# Antibody variants against a bacterial cyclic nucleotide-binding domain-containing protein

The target is a bacterial cyclic nucleotide-binding domain-containing protein, possibly a single domain of it.

Target sequence: MVEIDPFLILEEEEYEDGDVILKEGTSTDWIYIILEGRVRIQKSTPKGVVSITTLGEERVVGEMAFLEKGKVPRAASAVALGYVRLGVLDHDKLTKEYDSLSPVFKKLILTLVRRLRYVTDAAVRFITKQ

Starting antibody Fv, with VH and VL each numbered sequentially: VH: EVQLVQSGAEVKKPGESLRISCKGSGYKFTRYSIEWVRQMPGKGLEWMGDINLSYSRTNYSPSFQGHVTISADKSISTAYLQWSSLKASDTAMYYCAREDEKNGRAFEYWGQGTLVTVSS VL: DIVMTQTPLSLPVTPGEPASISCKSSQSLLFPGSNINFLTWYLQKPGQSPQLLIYWASKRASGVPDRFSGSGSGTDFTLKISRVEAEDVGVYYCQNTLGNTFTFGQGTKLEIK

In silico complex, binder last:
């Protein structure tokens, strides 16, 4: 289990089955950690909604928009599977830590984020081909 | 219960400075950008710019870059639109707006508007 | 900046008849890797702040009557009102909500003949 410093959690939020935690295409850049339950990551396509993956406890949700500084709309939706409890991470503390990284390390992180976005898009295209 | 409440109407002379405000309530103020929109008398809507309150980052429409300043005071949940030297052509209605959490960058919430009149 | 062009700029309509407004963008509003077009429609009734009608080109906002519908993709978009009512009078705006700037069309003033 990966433990998060409790001082990084500003508050907790609770969700019921099917609740949309994060919506694809929005400008928000807040980031969460799953304290309890499971969250489905999904993406809208012309052929319907496609499930990308399911995240469980200790996993982070919303990191891509945060790392991209809210400049890119959210790539996917996050939906509660059953009861979910999330920790809302301290955006100011995380931003300060990210901004203190060397320029090379920031570039490395953004390279990984862009590659993940590319692979996710490719996987969705593969799943939805007939 | 999301509300955006703007400061009252202003009557000013050319060359004077002005700051108008937009106070957000009923939501976590720093989670959303505040958008500014101008509407000149009898004219359409013009997006002026915004401030991302998470990163304190401003973006301006090219038409307004260098002509106005967008800022905020997070401690009182208030965004500002400011001129250092007003012109008669700044006479307009000014709206603040915020996107909805779920409506894909659409401006769901609007302030009531602040009428600014600049005349000699 | 993405330029948004609306036609017509003035639209007189007989009550009960359909209305259609065109909006064209200078660049595609389709978000890469998705079927989401970042095109938004608003109505500004006389003396009021704008109100949201349609987002993502075709999704009605909460409380918007089903006589309003949006369609289109890429650079060409249409707002339709199947049966115009007196309360529909006002100025309709399309808006680009893709990228870092959120430019509006010029507006289409809908009036009752």
């Amino acid at each position: 289990m990966v433990e998060i410093d409790p001082f990084l959690i500003l508050e907790e939020e609770e969700y019921e089955d099917g609740d949309v935690i994060l919506k694809e295409g929005t400008s928000t850049d807040w980031i969460y950690i799953i304290l309890e339950g499971r969250v489905r990551i999904q993406k809208s396509t012309p052929k319907g909604v496609v499930s990308i993956t399911t995240l469980g406890e200790e996993r982070v949700v919303g990191e891509m928009a945060f790392l991209e500084k809210g400049k890119v709309p959210r790539a996917a939706s996050a939906v509660a599977l059953g009861y979910v409890r999330l920790g809302v991470l301290d955006h100011d503390k995380l931003t300060k830590e990210y901004d203190s990284l060397s320029p090379v390390f920031k570039k490395l992180i953004l390279t990984l984020v862009r590659r993940l976005r590319y692979v996710t898009d490719a996987a969705v295209r593969f799943i939805t081909k007939q | 219960e999301v509300q955006l409440v703007q400061s009252g109407a202003e009557v000013k002379k050319p060359g004077e400075s002005l700051r108008i405000s937009c106070k957000g309530s009923g939501y976590k103020f720093t989670r959303y950008s505040i958008e500014w929109v101008r509407q000149m008398p009898g004219k359409g809507l013009e997006w002026m710019g915004d401030i991302n309150l998470s990163y304190s980052r401003t973006n301006y429409s090219p038409s307004f870059q260098g002509h106005v300043t967008i800022s905020a005071d997070k401690s009182i949940s208030t965004a500002y639109l400011q001129w250092s030297s007003l012109k008669a052509s700044d006479t307009a209605m000014y709206y603040c707006a915020r996107e909805d959490e779920k409506n894909g960058r659409a401006f769901e919430y609007w302030g009531q508007g602040t009428l600014v009149t600049v005349s000699s | 900046d993405i330029v948004m062009t609306q036609t017509p700029l003035s639209l007189p309509v007989t009550p009960g008849e359909p209305a259609s407004i065109s909006c064209k963008s200078s660049q595609s509003l389709l978000f890469p890797g998705s079927n989401i077009n970042f095109l938004t429609w608003y109505l500004q009734k006389p003396g009021q702040s704008p109100q949201l009608l349609i987002y993502w080109a075709s999704k009605r906002a909460s409380g918007v009557p089903d006589r309003f519908s949006g369609s289109g993709s890429g650079t060409d978009f249409t707002l339709k009102i199947s049966r115009v009512e007196a309360e529909d009078v006002g100025v309709y705006y399309c808006q680009n909500t893709l990228g870092n700037t959120f430019t509006f069309g010029q507006g289409t003033k809908l009036e009752i003949k």

Every structure and every judgment of binding here comes from computation, and none from experiment.

Variant 1. We begin by changing VL serine 34 to arginine, and predicted affinity falls sharply. The serine, in CDR-L1, only grazes the target's Glu24. An arginine might seem a natural partner for that acid, but the variant cannot be placed reliably on the target. The long side chain may be hard to accommodate, though we have no new contacts to confirm it. The starting design remains the running best.

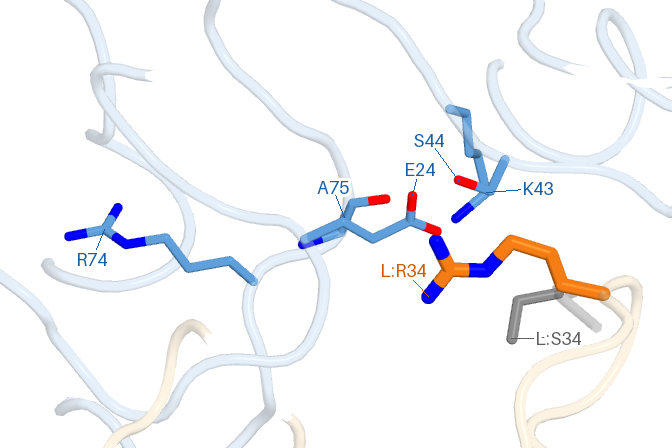
VL serine 34 to arginine, laid onto the earlier design's pose near target Glu24, Lys43 and Arg74, with the old side chain gray, the new one orange and target residues blue. Each close-up shows one of several predicted models, with close polar atoms joined by dashes; the description keeps to bonds found in a majority of the models.

Variant 2. Changing VH threonine 30 to leucine, in CDR-H1, gives a better predicted binder. Both side chains merely brush the target's Trp30, so the local contact does not explain the gain. Elsewhere, the backbone of VH Ser54 acquires a hydrogen bond to target His91, which suggests a small shift in how the loops sit. This variant becomes the running best.

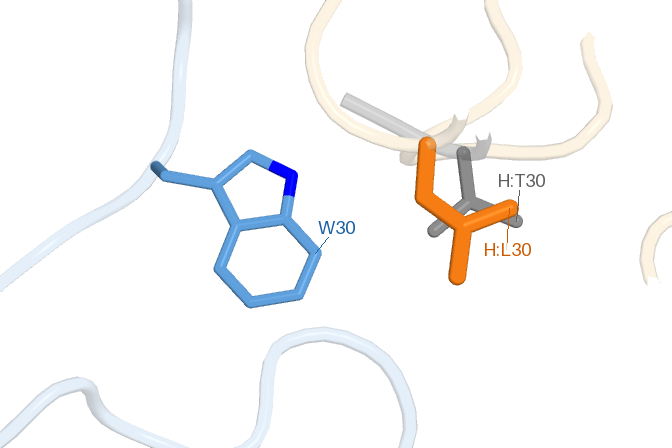
VH threonine 30 to leucine, beside target Trp30.

Variant 3. Here we take VH serine 54 to arginine, VH tyrosine 55 to glycine and VL glycine 33 to glutamine. Predicted binding is greatly reduced. In the running best, VH Ser54 hydrogen-bonds to target Asp29, Trp30 and His91. VH Tyr55 lies against target Asp29, Phe66, Lys69, His91 and Thr95, and bonds to the Phe66 backbone. VL Gly33 makes only glancing contact. The variant has no dependable binding mode, plausibly because CDR-H2 loses a ring and gains bulk next door, but we cannot separate the substitutions.

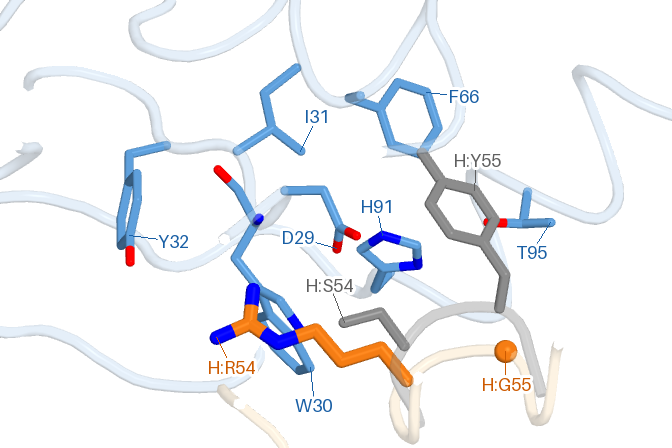
VH serine 54 to arginine and tyrosine 55 to glycine, laid onto the earlier pose with target Asp29, Trp30, Phe66, His91 and Thr95.

Variant 4. Next come VH glutamate 99 to aspartate, VL phenylalanine 31 to threonine and VL asparagine 35 to histidine. The result is a much poorer predicted binder. Beforehand, VH Glu99 in CDR-H3 hydrogen-bonds to target Ser27, VL Phe31 covers target Val72 and Pro73, and VL Asn35 rests on target Pro46. Aspartate keeps the charge with less reach, and threonine offers less nonpolar surface. Either could matter, but the modelled complex is too uncertain to say.

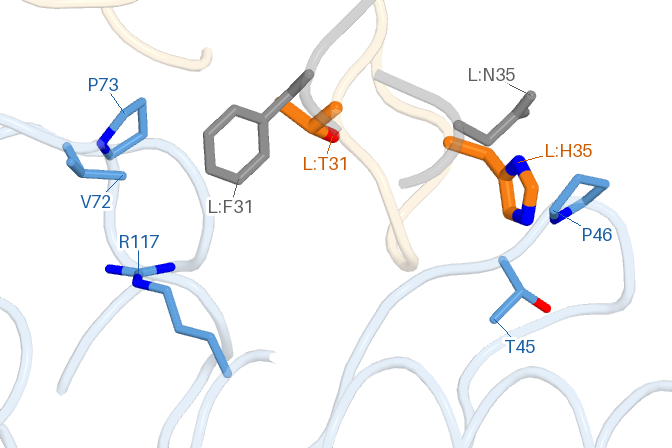
VL asparagine 35 to histidine and phenylalanine 31 to threonine, with target Pro46, Val72 and Pro73.

Variant 5. With VL proline 32 to isoleucine alone, predicted affinity drops steeply. The proline scarcely reaches target Asp121, and the variant finds no convincing position on the target. So slight a contact cannot account for the loss. Proline restricts the backbone, so it may be helping to shape CDR-L1.

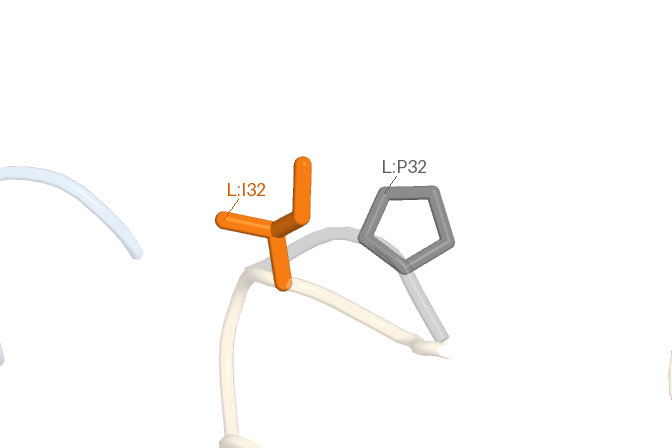
VL proline 32 to isoleucine, laid onto the earlier pose, with no target residue close enough to draw.

Variant 6. We combine VH leucine 30 to phenylalanine, VH glutamate 99 to glutamine and VL phenylalanine 31 to valine, and predicted binding is strongly reduced. The substitutions enlarge the residue beside target Trp30, neutralize a hydrogen-bond partner of target Ser27 and remove the ring from target Val72 and Pro73. No trustworthy complex emerges. As in variant 4, VH 99 and VL 31 change together, so their effects remain entangled.

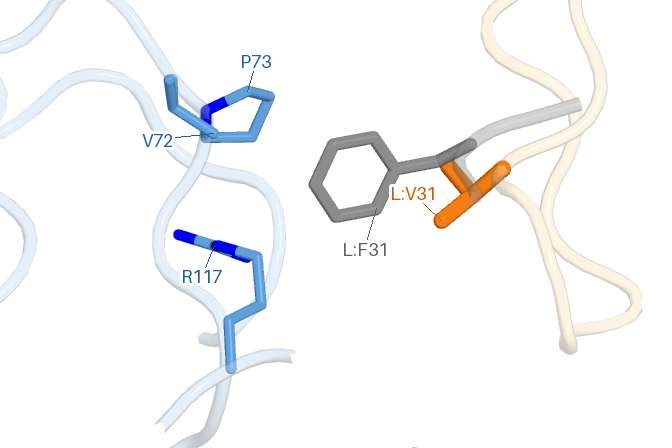
VL phenylalanine 31 to valine, laid onto the earlier pose near target Val72, Pro73 and Arg117.

Variant 7. Now we change VH tyrosine 32 to methionine, VH asparagine 52 to tyrosine and VL serine 34 to glycine. This is a poorer predicted binder. Locally, little is lost: VH Met32 still contacts target Thr28, VH Tyr52 keeps the hydrogen bond to target Asp29 and adds packing, and VL Gly34 skims target Lys43. VH Tyr55 even gains a bond to Asp29, and VH Lys74 a salt bridge to target Asp92. However, VH Lys28 loses its salt bridge to target Glu11, VH Ser54 its backbone bond to target His91, and VH Tyr55 its packing against target Phe66. Those indirect losses may outweigh the gains.

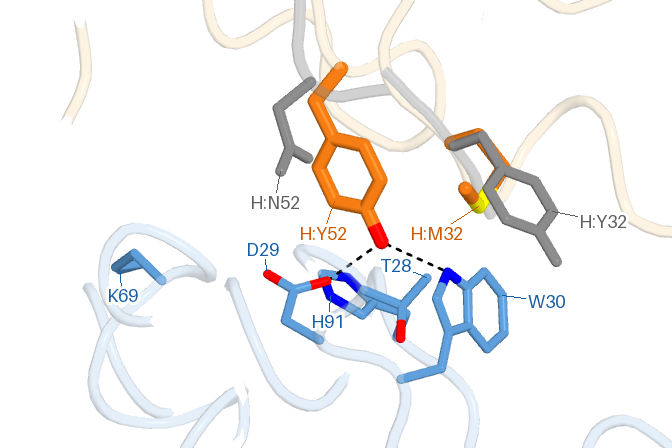
VH asparagine 52 to tyrosine and tyrosine 32 to methionine, with target Thr28, Asp29 and Trp30.

Variant 8. These substitutions are all in VH: serine 33 to alanine, tyrosine 55 to phenylalanine and arginine 105 to isoleucine. Predicted affinity falls a long way. VH Ser33 has no steady contact to lose. Phenylalanine, however, lacks the hydroxyl for bonding to the target's Phe66 backbone. Isoleucine cannot reproduce the hydrogen bond to target Ser27 made by VH Arg105, which also lies along target Thr26 and Pro73. Losing these polar groups is a possible cause, although the variant's placement is unreliable.

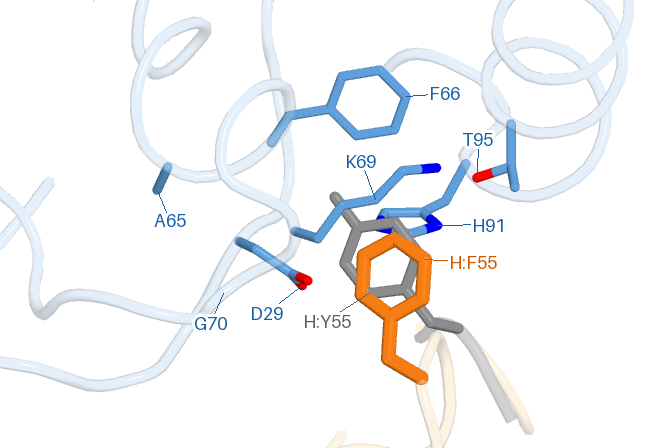
VH tyrosine 55 to phenylalanine, with target Asp29, Phe66, Lys69, His91 and Thr95.

Variant 9. We try VH tyrosine 55 to histidine, VH lysine 102 to glutamate and VL proline 32 to arginine. Predicted binding is reduced. VH His55 hydrogen-bonds to target Asp29 and Thr95 and still packs against His91 and Thr95, but gives up the tyrosine's contacts with Phe66 and Lys69. The other substituted positions stay marginal, near target Lys23 and Asp121 respectively. VH Lys28 gains a salt bridge to target Glu13, and the VH Leu30 backbone a bond to target Trp30. These mixed changes give no clear explanation, and losing the proline may contribute, as variant 5 suggests. Variant 2 is still the running best.

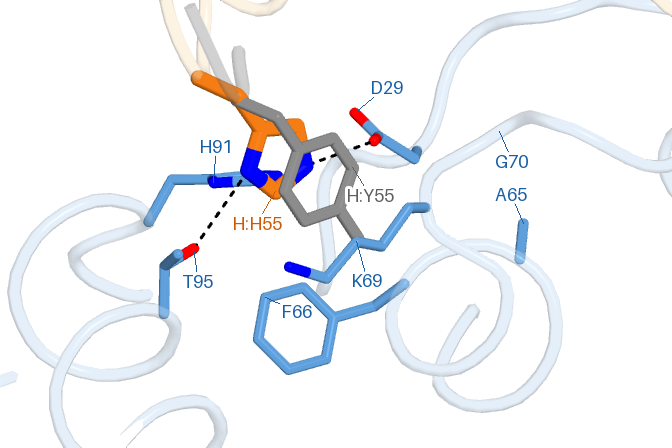
VH tyrosine 55 to histidine, with target Asp29, Phe66, Lys69, His91 and Thr95.

Variant 10. Within VH we change leucine 30 to isoleucine, serine 33 to tryptophan and tyrosine 55 to aspartate. Predicted affinity rises. VH Ile30 now packs properly against target Trp30. VH Trp33 reaches the target where serine did not, lying against Ser27 and Lys71 and hydrogen-bonding to the Ser27 backbone. That same Lys71 gains a salt bridge from VH Glu35 and packing from VH Asp50, while losing contact with VH Arg57. VH Lys28 picks up target Glu13.

There are costs: VH Asp55 retains packing against target His91 and Thr95 but sits near the like charge of Asp29, and VH Ser54 loses its bonds to Asp29 and His91. Evidently the tyrosine is dispensable in this combination. All three substitutions pass into the new running best.

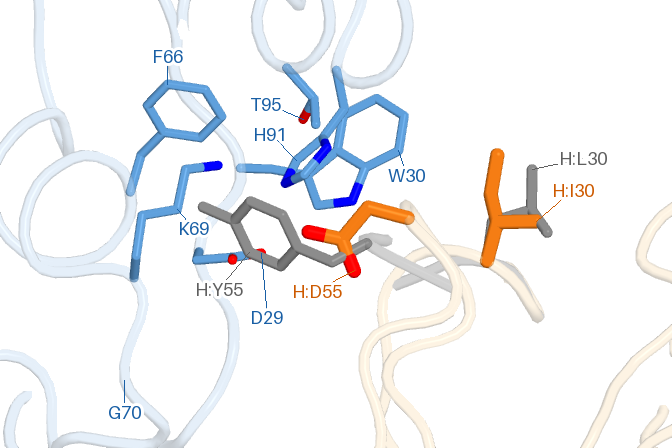
VH tyrosine 55 to aspartate and leucine 30 to isoleucine, with target Asp29, Trp30, His91 and Thr95.

Variant 11. Taking VH arginine 31 to valine, VH arginine 105 to glutamate and VL asparagine 35 to threonine gives a far poorer predicted binder. In the running best, VH Arg31 forms salt bridges with target Glu11 and Glu13, leans on Trp30 and bonds to Tyr32. VH Arg105 lies along target Gly25, Thr26 and Pro73, bonding to Ser27 and the Lys71 backbone. VL Asn35 touches target Pro46. The variant cannot be docked with confidence. Losing the arginines is a likely reason, since neither valine nor glutamate can donate their side-chain hydrogen bonds.

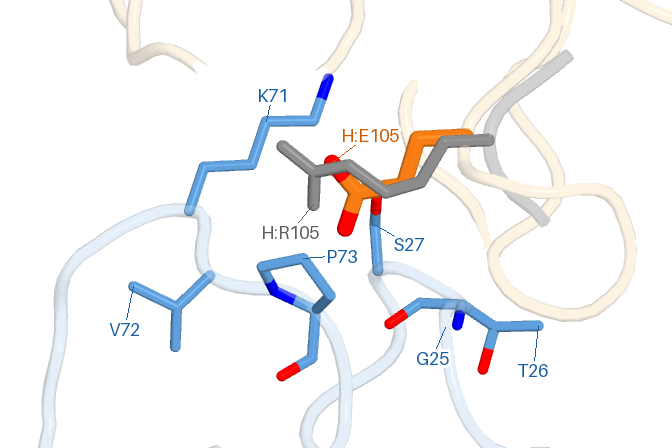
VH arginine 105 to glutamate, laid onto the earlier pose with target Gly25, Thr26, Ser27, Lys71 and Pro73.

Variant 12. The only substitution is VH tryptophan 33 to alanine, and predicted binding is severely reduced. Alanine makes no steady contact with the target, so the ring's packing and its bond to the Ser27 backbone disappear. VH Glu35 and Asp50 also lose their salt bridges to target Lys71. VH Ser54 regains target Asp29 and VL Phe31 regains target Val72, without making up the difference. This isolates the tryptophan's importance, and we can infer that it helps hold the lysine where the acids can reach it.

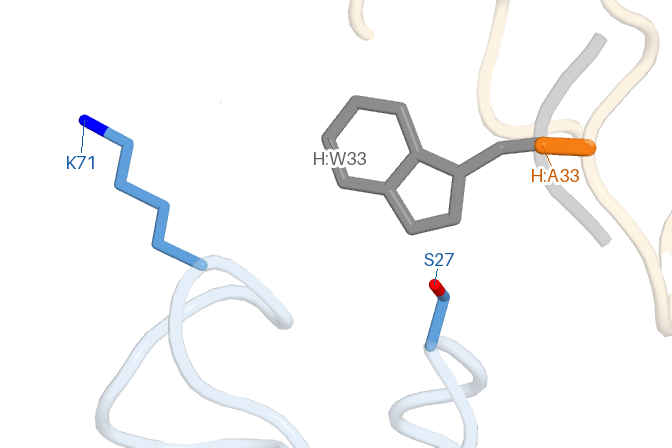
VH tryptophan 33 to alanine, with target Ser27 and Lys71.

Variant 13. We change VH arginine 31 to tyrosine, VH tryptophan 33 to glutamine and VL phenylalanine 102 to tryptophan. Predicted affinity falls markedly. VH Tyr31 packs against target Glu13, Trp30 and Val88, but replaces the salt bridges to Glu11 and Glu13 with hydrogen bonds. VH Gln33 and VL Trp102 only graze target Ser27, whereas the original rings both lay against Lys71. The salt bridges to that lysine vanish again, while VH Ser54 gains a bond to target His91 and VH Glu99 gains contacts with Ser27. The pattern echoes variant 12, though any of the substitutions may contribute.

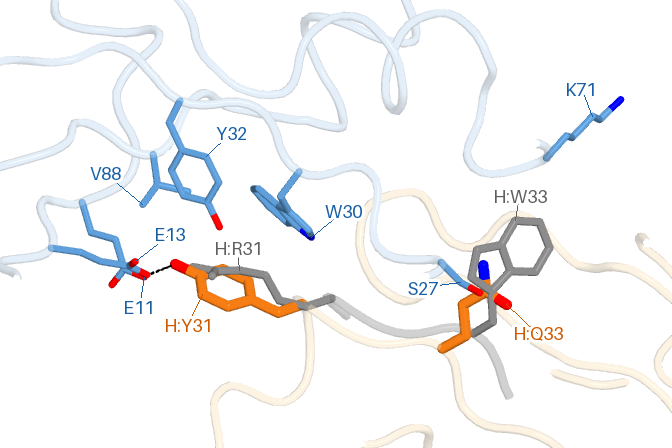
VH arginine 31 to tyrosine and tryptophan 33 to glutamine, with target Glu11, Glu13, Ser27, Trp30, Lys71 and Val88.

Variant 14. With VL leucine 98 to tyrosine, in CDR-L3, predicted binding is essentially unchanged. Either residue makes only fleeting contact with target Pro73, so the ring apparently finds nothing useful to do. We keep variant 10 as the running best.

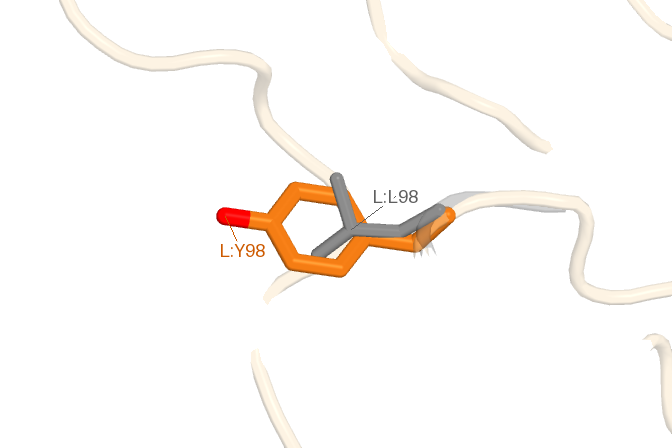
VL leucine 98 to tyrosine, with no target residue close enough to draw.

Variant 15. Here we have VH leucine 53 to proline, VL phenylalanine 31 to leucine and VL asparagine 35 to serine. Predicted binding is improved. VH 53 has no steady target contact before or after. VL Leu31 only brushes target Pro73, where phenylalanine packed against Pro73 and Ala75, and VL Ser35 preserves the contact with target Pro46. In CDR-H2, VH Ser54 trades its hydrogen bond to target Trp30 for one to His91. VH Asp55 gains a bond to target Thr95 and escapes the like charge of Asp29. The proline may reposition this loop, but no variant tests it alone. All three substitutions join the running best.

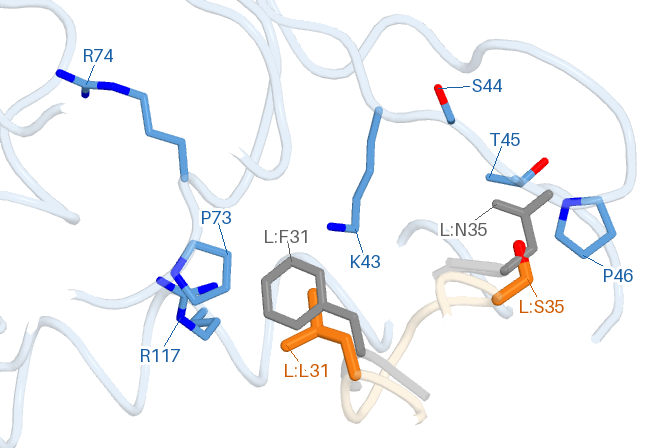
VL phenylalanine 31 to leucine and asparagine 35 to serine, with target Pro46, Pro73 and Arg74.

Variant 16. Changing VH lysine 28 to tyrosine, VH arginine 57 to glutamine and VL glycine 33 to aspartate yields a much poorer predicted binder. Beforehand, VH Lys28 pairs with target Glu11 and Glu13. VH Arg57 pairs with target Asp29 and bonds to the Lys69 backbone, despite that lysine's nearby positive charge. VL Gly33 lies at the fringe of target Lys43, Asp121 and Arg125. No credible complex is found, perhaps because positive charges facing target acids are removed.

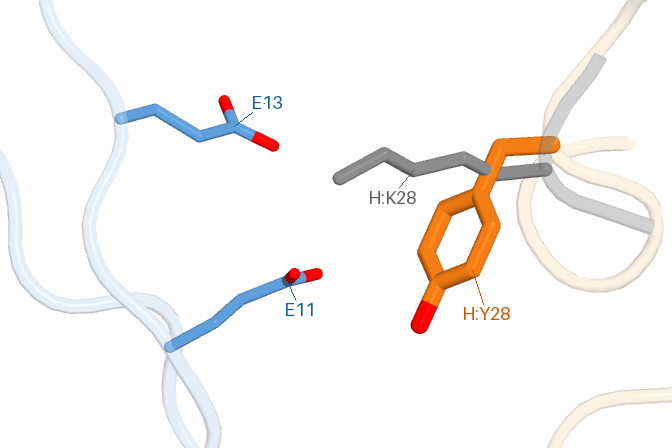
VH lysine 28 to tyrosine, laid onto the earlier pose with target Glu11 and Glu13.

The overall best is variant 15, a far better predicted binder than the starting design, with a confidently modelled interface. It carries Ile30, Trp33, Pro53 and Asp55 in VH, and Leu31 and Ser35 in VL.

Final sequence: VH: EVQLVQSGAEVKKPGESLRISCKGSGYKFIRYWIEWVRQMPGKGLEWMGDINPSDSRTNYSPSFQGHVTISADKSISTAYLQWSSLKASDTAMYYCAREDEKNGRAFEYWGQGTLVTVSS VL: DIVMTQTPLSLPVTPGEPASISCKSSQSLLLPGSSINFLTWYLQKPGQSPQLLIYWASKRASGVPDRFSGSGSGTDFTLKISRVEAEDVGVYYCQNTLGNTFTFGQGTKLEIK

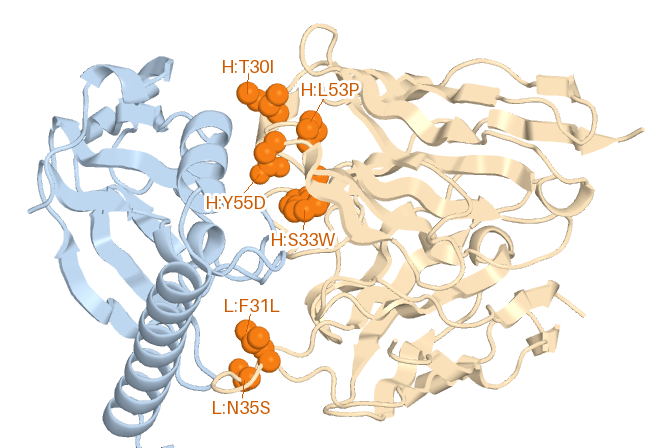
The whole final complex, with the target pale blue, the binder pale orange and side chains that differ from the start shown as orange spheres.

So what does this target want? The predictions favor an interface carried mainly by VH. The clearest preference is for tryptophan at VH 33, against target Ser27 and Lys71, with the acids VH Glu35 and Asp50 meeting the lysine's charge and VL Phe102 packing against it.

Other preferences rest mostly on combined substitutions and are less certain. The modelled interface favors positive side chains at VH 28 and 31 for target Glu11 and Glu13, and at VH 57 for target Asp29. It favors a branched hydrophobic residue at VH 30 beside target Trp30, and VH Glu99 and Arg105 as hydrogen-bond partners for target Ser27. In CDR-H2, small polar residues at 52, 54 and 55 suit target Asp29, His91 and Thr95, with proline at 53 alongside. VL supplies packing, with Ser35 on target Pro46, Ile36 on Glu24, and Phe38 on Gly25 and Pro73.

The predictions argue against shrinking VH Trp33, removing the basic residues that face target acids, or stripping the polar groups around target Ser27. They also disfavor isoleucine in place of VL Pro32 and arginine at VL 34, positions that matter despite making almost no contact with the target.